Editing a nanobody against RsfS

The target is ribosomal silencing factor RsfS from Bacillota.

Target sequence: MENLAKFVKSLDEKHAEDIVVLDMQNHSPIYDYMIITTAKNDRLAQGIIRELKDLEGTTDLTLKHIEGAHHAEWVLADFGTIVVHVFTPETRLEYNLEKLWADVPRVNIEGMLV

Starting nanobody, numbered sequentially along the chain: EVQLLESGGGEVQPGGSLRLSCAASGFLFIFSRMSWYRQAPGKQREWVSYISFGGKTEYAESVKGRFTISRDNAKNTLYLQMSSLRAEDTAVYYCAKPRIYSRNSRNPDDMAVWGQGTLVTVKP

The two are predicted to dock like this:
């Protein structure tokens, strides 16, 4: 939960939009949380990608794998127990991970954003 | 590091069946689309089958009704169940992972990672 709040705050500070957190603990043997968010344009996406890489230095989580950083239409960052998906608006609707996991509980992140 | 390791190839009589497996590591398999390709001696590598991370499947016309692609996300494993095998199915079979964002699942140039392959021989 402490690491989750750091991720959410960092994404918000880098202007990630529509941040949704899925509680995967009863749906995945590996991941505790999946974060889905939108980068409005490429400049913001690059800032978010850099922040994700820097989160390894500010949390006790290790960045195990990152995909899509060079073509930031869909960036996946795997920190083991936390997985972050950053989409452009169009690509988020196309793949619609939220619909695919519609039965997964959402985490209320309002307290993390204040 | 991303790795794909195929297994399950071998020799089989015409009309026989084989199940190929592809063990995946080094990436989040559950968010990846996956494909099978094959390459017969002296021919270009050709697309065989595709499965999305949501489970939607596609097949080359030459294998429809005979091959079934599937995935086990808990085991990070891709499968190709082959039945009614014919001599023209003889090839090295490869599993492949496209770049996370790819518009063409049937173009080998869009694949980011390839396995080393497993040989399937259908005896004449």

All structures and binding effects here are predictions drawn from modelled interfaces, not measurements.

Q: What happens when the binder's Leu28 goes to Ser in CDR1 and Tyr101 to Gly in CDR3?

A: The calculation strongly favors this variant, which becomes the working design. Leu28 lay against target Tyr31, Leu76, Asp78 and Val83; Ser28 keeps Leu76 and hydrogen-bonds to Tyr31 and Asp78. Gly101 trades ring contacts with target Glu73, Thr91 and Tyr95 for a backbone hydrogen bond to Tyr95, which loses its bond to binder Arg33. Smaller residues may let both loops settle closer, though neither edit can be credited alone.

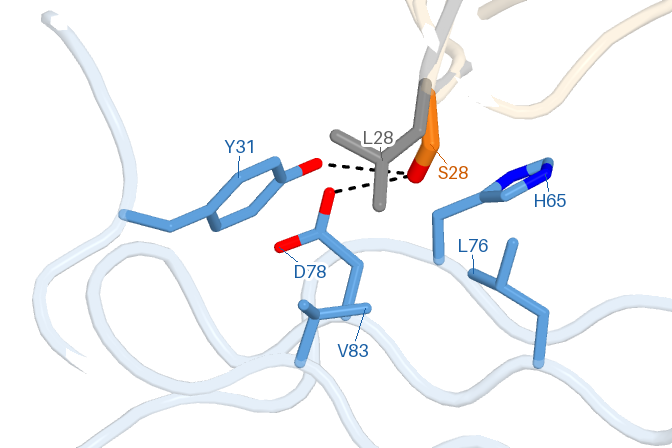
Leu28 to Ser, with the old side chain gray, the new one orange, and target residues including Tyr31 and Asp78 blue. Each close-up shows one of several predicted models, with close polar atoms joined by dashes; some don't hold up in repeat predictions, and the text doesn't count them.

Q: How does Ser28 to Asp fare alongside Ser102 to Asp in CDR3?

A: Predicted binding is about the same, and neither edit is kept. Asp28 still hydrogen-bonds to target Tyr31, perhaps offsetting the like charge of nearby target Asp78. Either residue at binder position 102 only grazes target Tyr95.

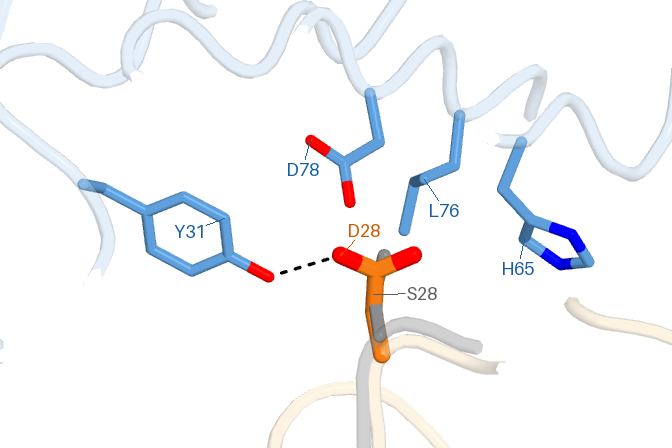
Ser28 to Asp beside target Tyr31, Leu76 and Asp78.

Q: What about Phe31 to Pro in CDR1 with Gly101 to Gln?

A: This variant is far less likely to bind, by the model, and cannot be placed reliably. Binder Phe31 sat among target Tyr31, Met34, Leu76, Val83, His85 and Trp101. Proline probably cannot fill that largely hydrophobic site, although Gln101 may also disturb CDR3.

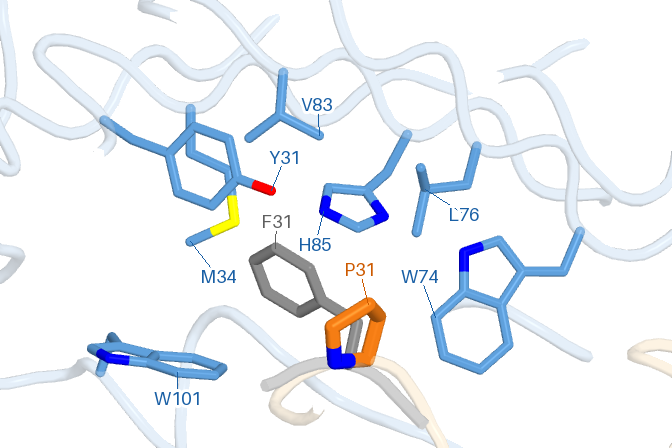
Phe31 to Pro, laid onto the earlier pose, with target Met34, Leu76 and Trp101.

Q: What follows from Lys97 to Arg and Arg103 to Asn, both in CDR3?

A: The pair is predicted to diminish binding greatly, and its pose is uncertain. Lys97 formed a salt bridge with target Glu67, as did Arg103 with target Glu73 and Glu94. Neutral asparagine cannot replace that charge pairing, and Arg97 may fit differently despite staying positive.

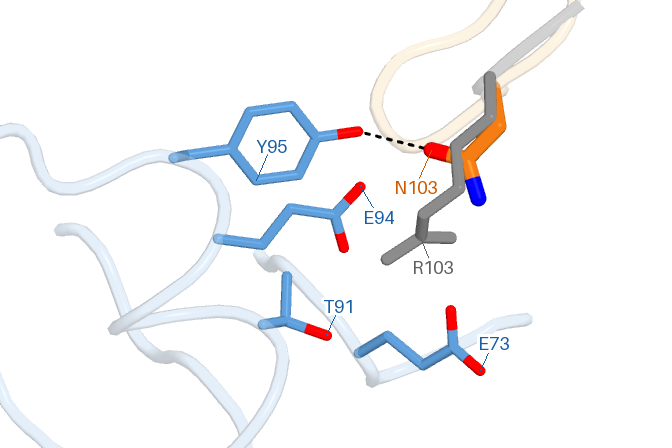
Arg103 to Asn near target Glu73 and Glu94.

Q: Suppose Phe53 goes to Pro in CDR2 and Gly101 to Phe?

A: The variant underperforms badly in silico. Phe53 rested on target Trp74, Tyr95, Leu97 and Leu100, whereas proline merely brushes target Leu100 and Trp101. Phe101 meets target His71 but loses the backbone bond to Tyr95. Either loss could matter.

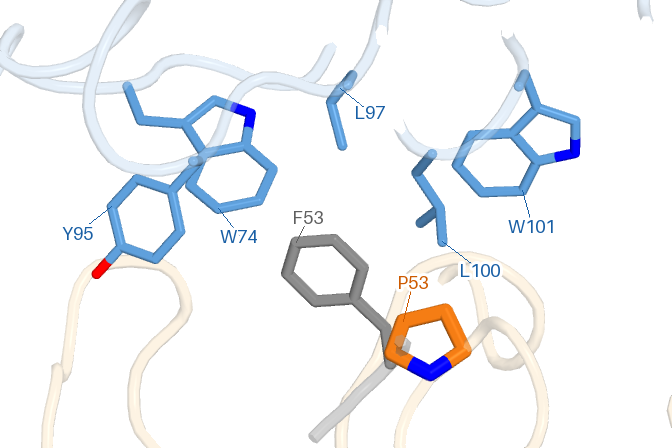
Phe53 to Pro among target Trp74, Tyr95, Leu97 and Leu100.

Q: What does Ile100 to Pro in CDR3 do alone?

A: It is expected to reduce affinity sharply, and no dependable pose emerges. Ile100 covered Glu67, Trp74 and Leu76 on the target's strands. Proline likely sacrifices that packing while constraining the loop's backbone.

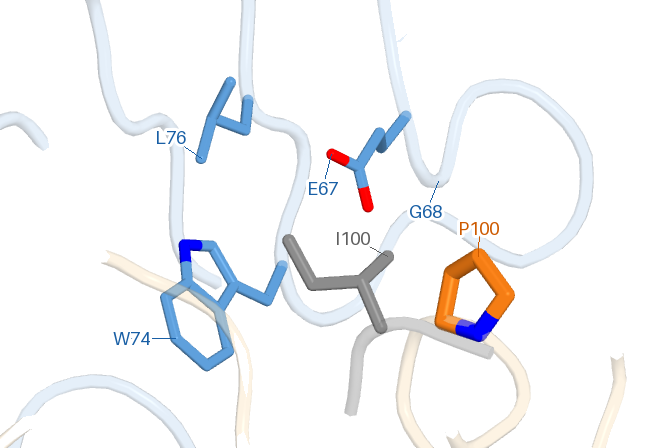
Ile100 to Pro beside target Glu67, Trp74 and Leu76.

Q: How do Phe27 to Ser in CDR1 and Arg103 to Tyr fare together?

A: They are heavily disfavored by the calculation, which finds no convincing placement. The edits remove both the ring that lay on target His65 and the charge that paired with target Glu73 and Glu94, so their effects cannot be separated.

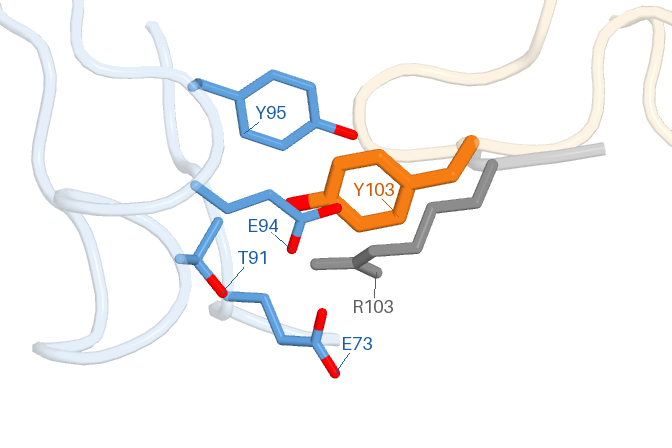
Arg103 to Tyr, laid onto the earlier pose, with target Glu73 and Glu94.

Q: And Phe27 to His by itself?

A: Binding becomes much less likely, by the model. His27 leaves target His65 and hydrogen-bonds with target Tyr31, Asp78 and Gly80, while binder Ser28 loses its hold on target Tyr31, Leu76 and Asp78. The new bonds seem not to repay the rearrangement of the loop.

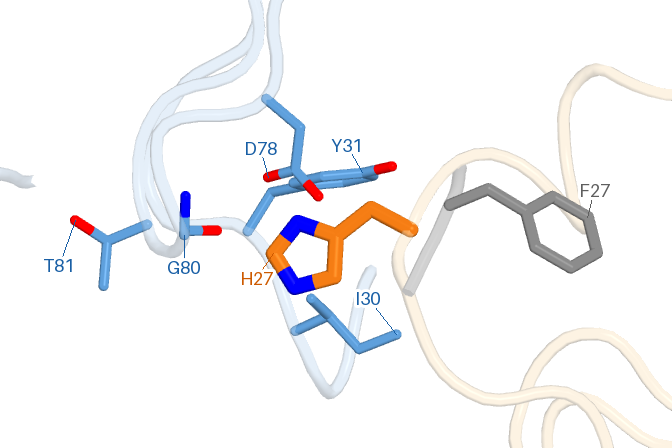
Phe27 to His, with the old binder laid onto the new pose, near target Tyr31, Asp78 and Gly80.

Q: What is the effect of Ser102 to Gly?

A: The calculation is essentially indifferent, so Ser102 stays. Gly102 gains a backbone hydrogen bond to target Tyr95, and Ser28 gains one to target Glu67. However, the binder's Phe27 and Arg103 lose packing on target His65 and Glu94, respectively, which may cancel the gains.

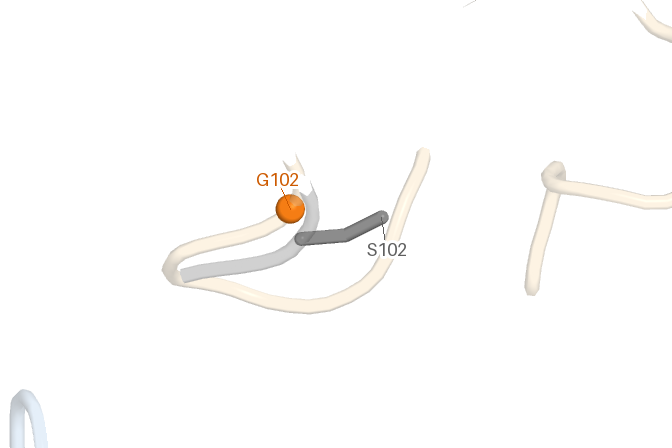
Ser102 to Gly, with no target residue close enough to draw.

Q: What if Phe27 goes to Tyr?

A: The variant performs about equally in silico and is not adopted. Tyrosine preserves the ring contact with target His65, and its hydroxyl brings no evident benefit.

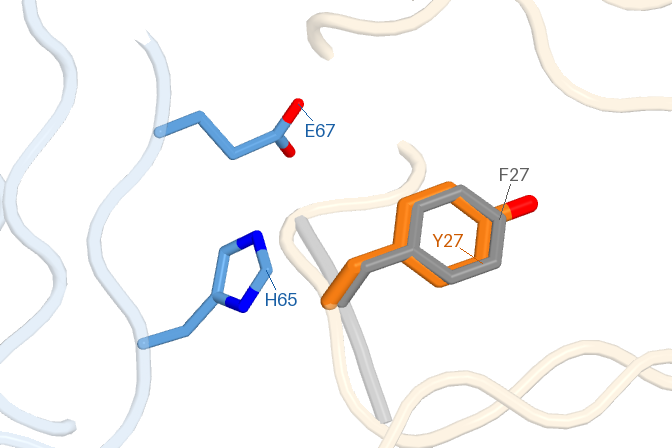
Phe27 to Tyr beside target His65 and Glu67.

Q: How does Ser28 to Arg compare?

A: It is predicted to diminish binding substantially. Arg28 forms a salt bridge with target Asp78 but gives up the hydrogen bond to target Tyr31. Binder Phe27 also loses target His65, and Gly101 its bond to target Tyr95. Arginine is probably too long for this spot, despite its complementary charge.

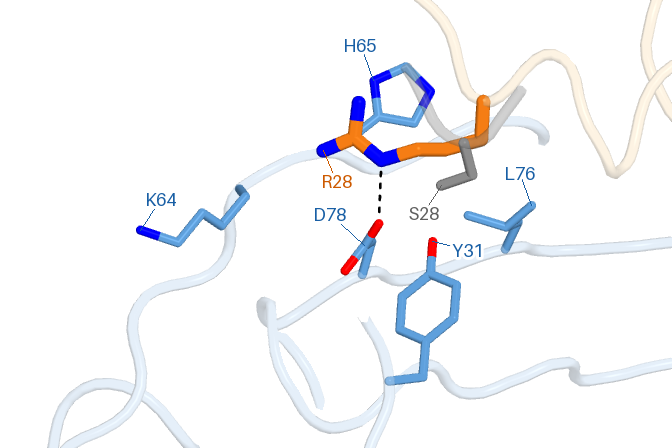
Ser28 to Arg among target Tyr31, His65 and Asp78.

Q: What comes of Arg33 to Gln in CDR1?

A: This edit is predicted to boost binding and joins the working design. Both residues scarcely reach target Tyr95, so the contacts do not explain the gain.

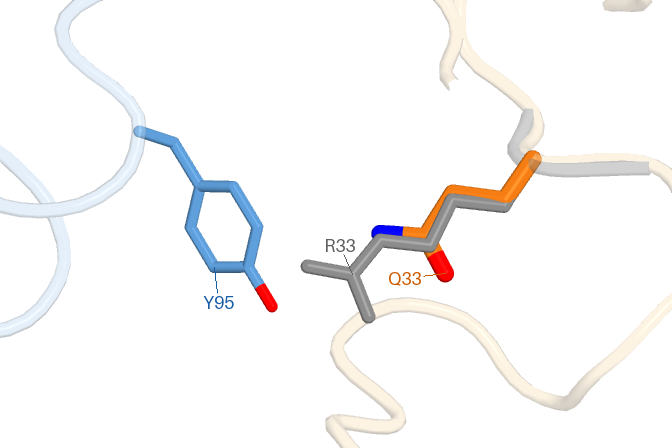
Arg33 to Gln near target Tyr95.

Q: How about Gly54 to Ala in CDR2?

A: Expected affinity hardly moves, and Gly54 is retained. The added methyl firms up a glancing contact with target Leu100, apparently too small an addition to matter.

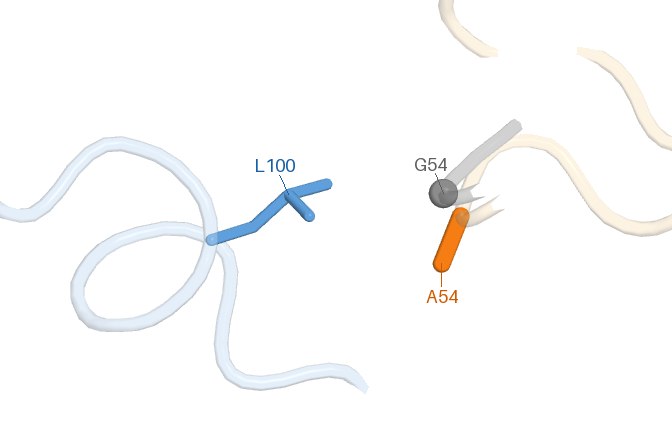
Gly54 to Ala beside target Leu100.

Q: What results from Phe53 to Ile with Ser105 to Pro in CDR3?

A: The variant outperforms the working design in silico, and both edits are carried forward. Ile53 keeps target Trp74 and Leu100, exchanging Tyr95 and Leu97 for Trp101, while binder Ser102 gains a backbone hydrogen bond to target Tyr95. Neither residue at binder position 105 has a lasting target contact. Branched isoleucine may suit the hydrophobic patch, or proline may steady CDR3; neither is tested alone.

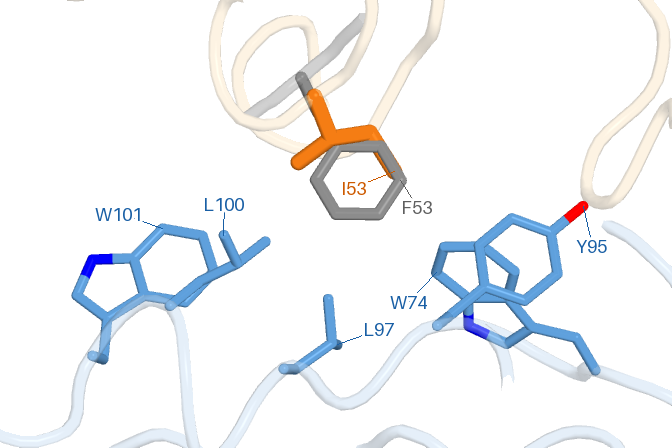
Phe53 to Ile among target Trp74, Leu100 and Trp101.

Q: How does Ile100 to Pro fare when paired with Asp109 to Ser in CDR3?

A: The calculation strongly disfavors it. Pro100 gives up target Glu67, Trp74 and Leu76 and only skims Gly68, while CDR1 rearranges its contacts around target His65. Binder position 109 makes no stable contact either way. Given its earlier result alone, proline is the likely cause.

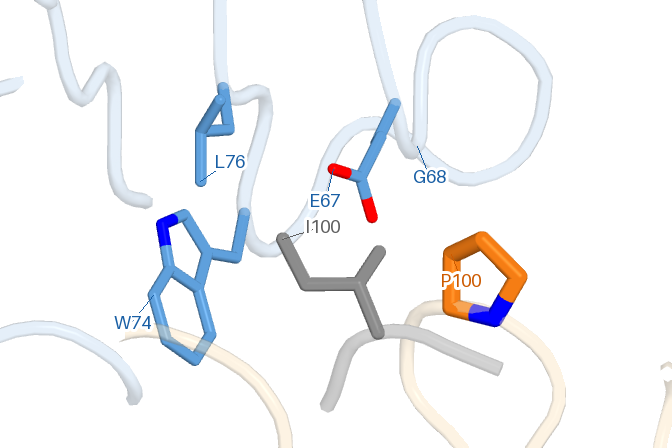
Ile100 to Pro with target Glu67, Gly68, Trp74 and Leu76.

Q: What happens with Phe31 to Tyr and Ile100 to Phe?

A: Together they are expected to reduce affinity greatly. Both positions keep their partners, and Phe100 adds target Gly68, but binder Phe27 loses target His65 and Ser102 its bond to target Tyr95. Extra bulk at either site may push neighboring residues out of place.

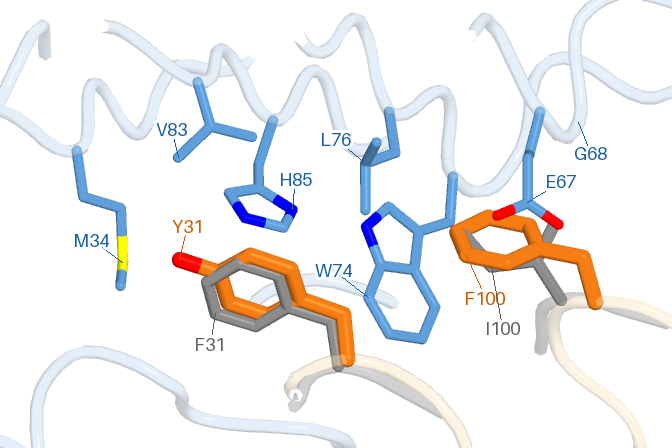
Phe31 to Tyr and Ile100 to Phe, with target Met34, Trp74, Leu76 and His85.

Q: What about Gly26 to Tyr and Phe27 to Thr, both in CDR1?

A: Predicted binding is roughly unchanged, so the working design stands. Both positions release target His65, and Thr27 instead touches target Ile30 and hydrogen-bonds with Tyr31 and Asp78. Binder Ser28 loses its bond to target Asp78 but gains a backbone bond to Tyr31. Unlike in the His27 variant, Ser28 stays engaged, which may explain the tolerance.

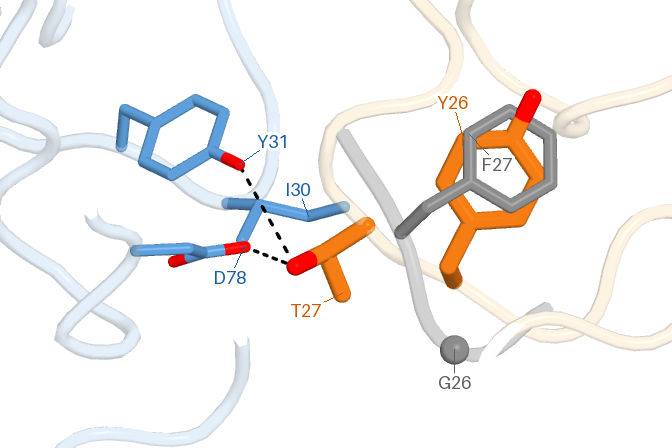
Gly26 to Tyr and Phe27 to Thr, with the old binder laid onto the new pose, near target Ile30, Tyr31 and Asp78.

The best design carries Leu28 to Ser, Arg33 to Gln, Phe53 to Ile, Tyr101 to Gly and Ser105 to Pro. The calculation favors it over the start by a wide margin and models its interface with confidence.

Final sequence: EVQLLESGGGEVQPGGSLRLSCAASGFSFIFSQMSWYRQAPGKQREWVSYISIGGKTEYAESVKGRFTISRDNAKNTLYLQMSSLRAEDTAVYYCAKPRIGSRNPRNPDDMAVWGQGTLVTVKP

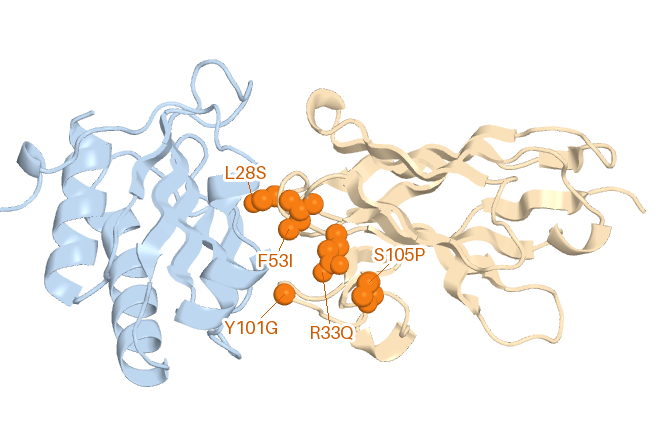
The final complex, with the target pale blue, the binder pale orange and side chains that differ from the start as orange spheres.

The predictions favor a hydrophobic center built from binder Phe31, Ile53 and Ile100, covering the target surface around Met34, Trp74, Leu76, Leu100 and Trp101. Around it, they favor positive charge, with binder Lys97 facing target Glu67 and Arg103 facing target Glu73 and Glu94, although these two are edited only in combinations.

A small polar residue suits binder position 28, near target Asp78, and glycine at 101 offers its backbone to target Tyr95. Binder position 27 accepts Phe or Tyr against target His65, or Thr in another arrangement alongside Tyr26. Gln is preferred to Arg at binder position 33, for reasons the contacts leave open.

The binder residues most clearly disfavored are Pro100, Arg28 and His27. Paired edits also warn against proline at 31 or 53, enlarging 31 and 100 together, and removing the charge at 103. A new hydrogen bond or salt bridge is no assurance of better predicted binding when it displaces contacts nearby.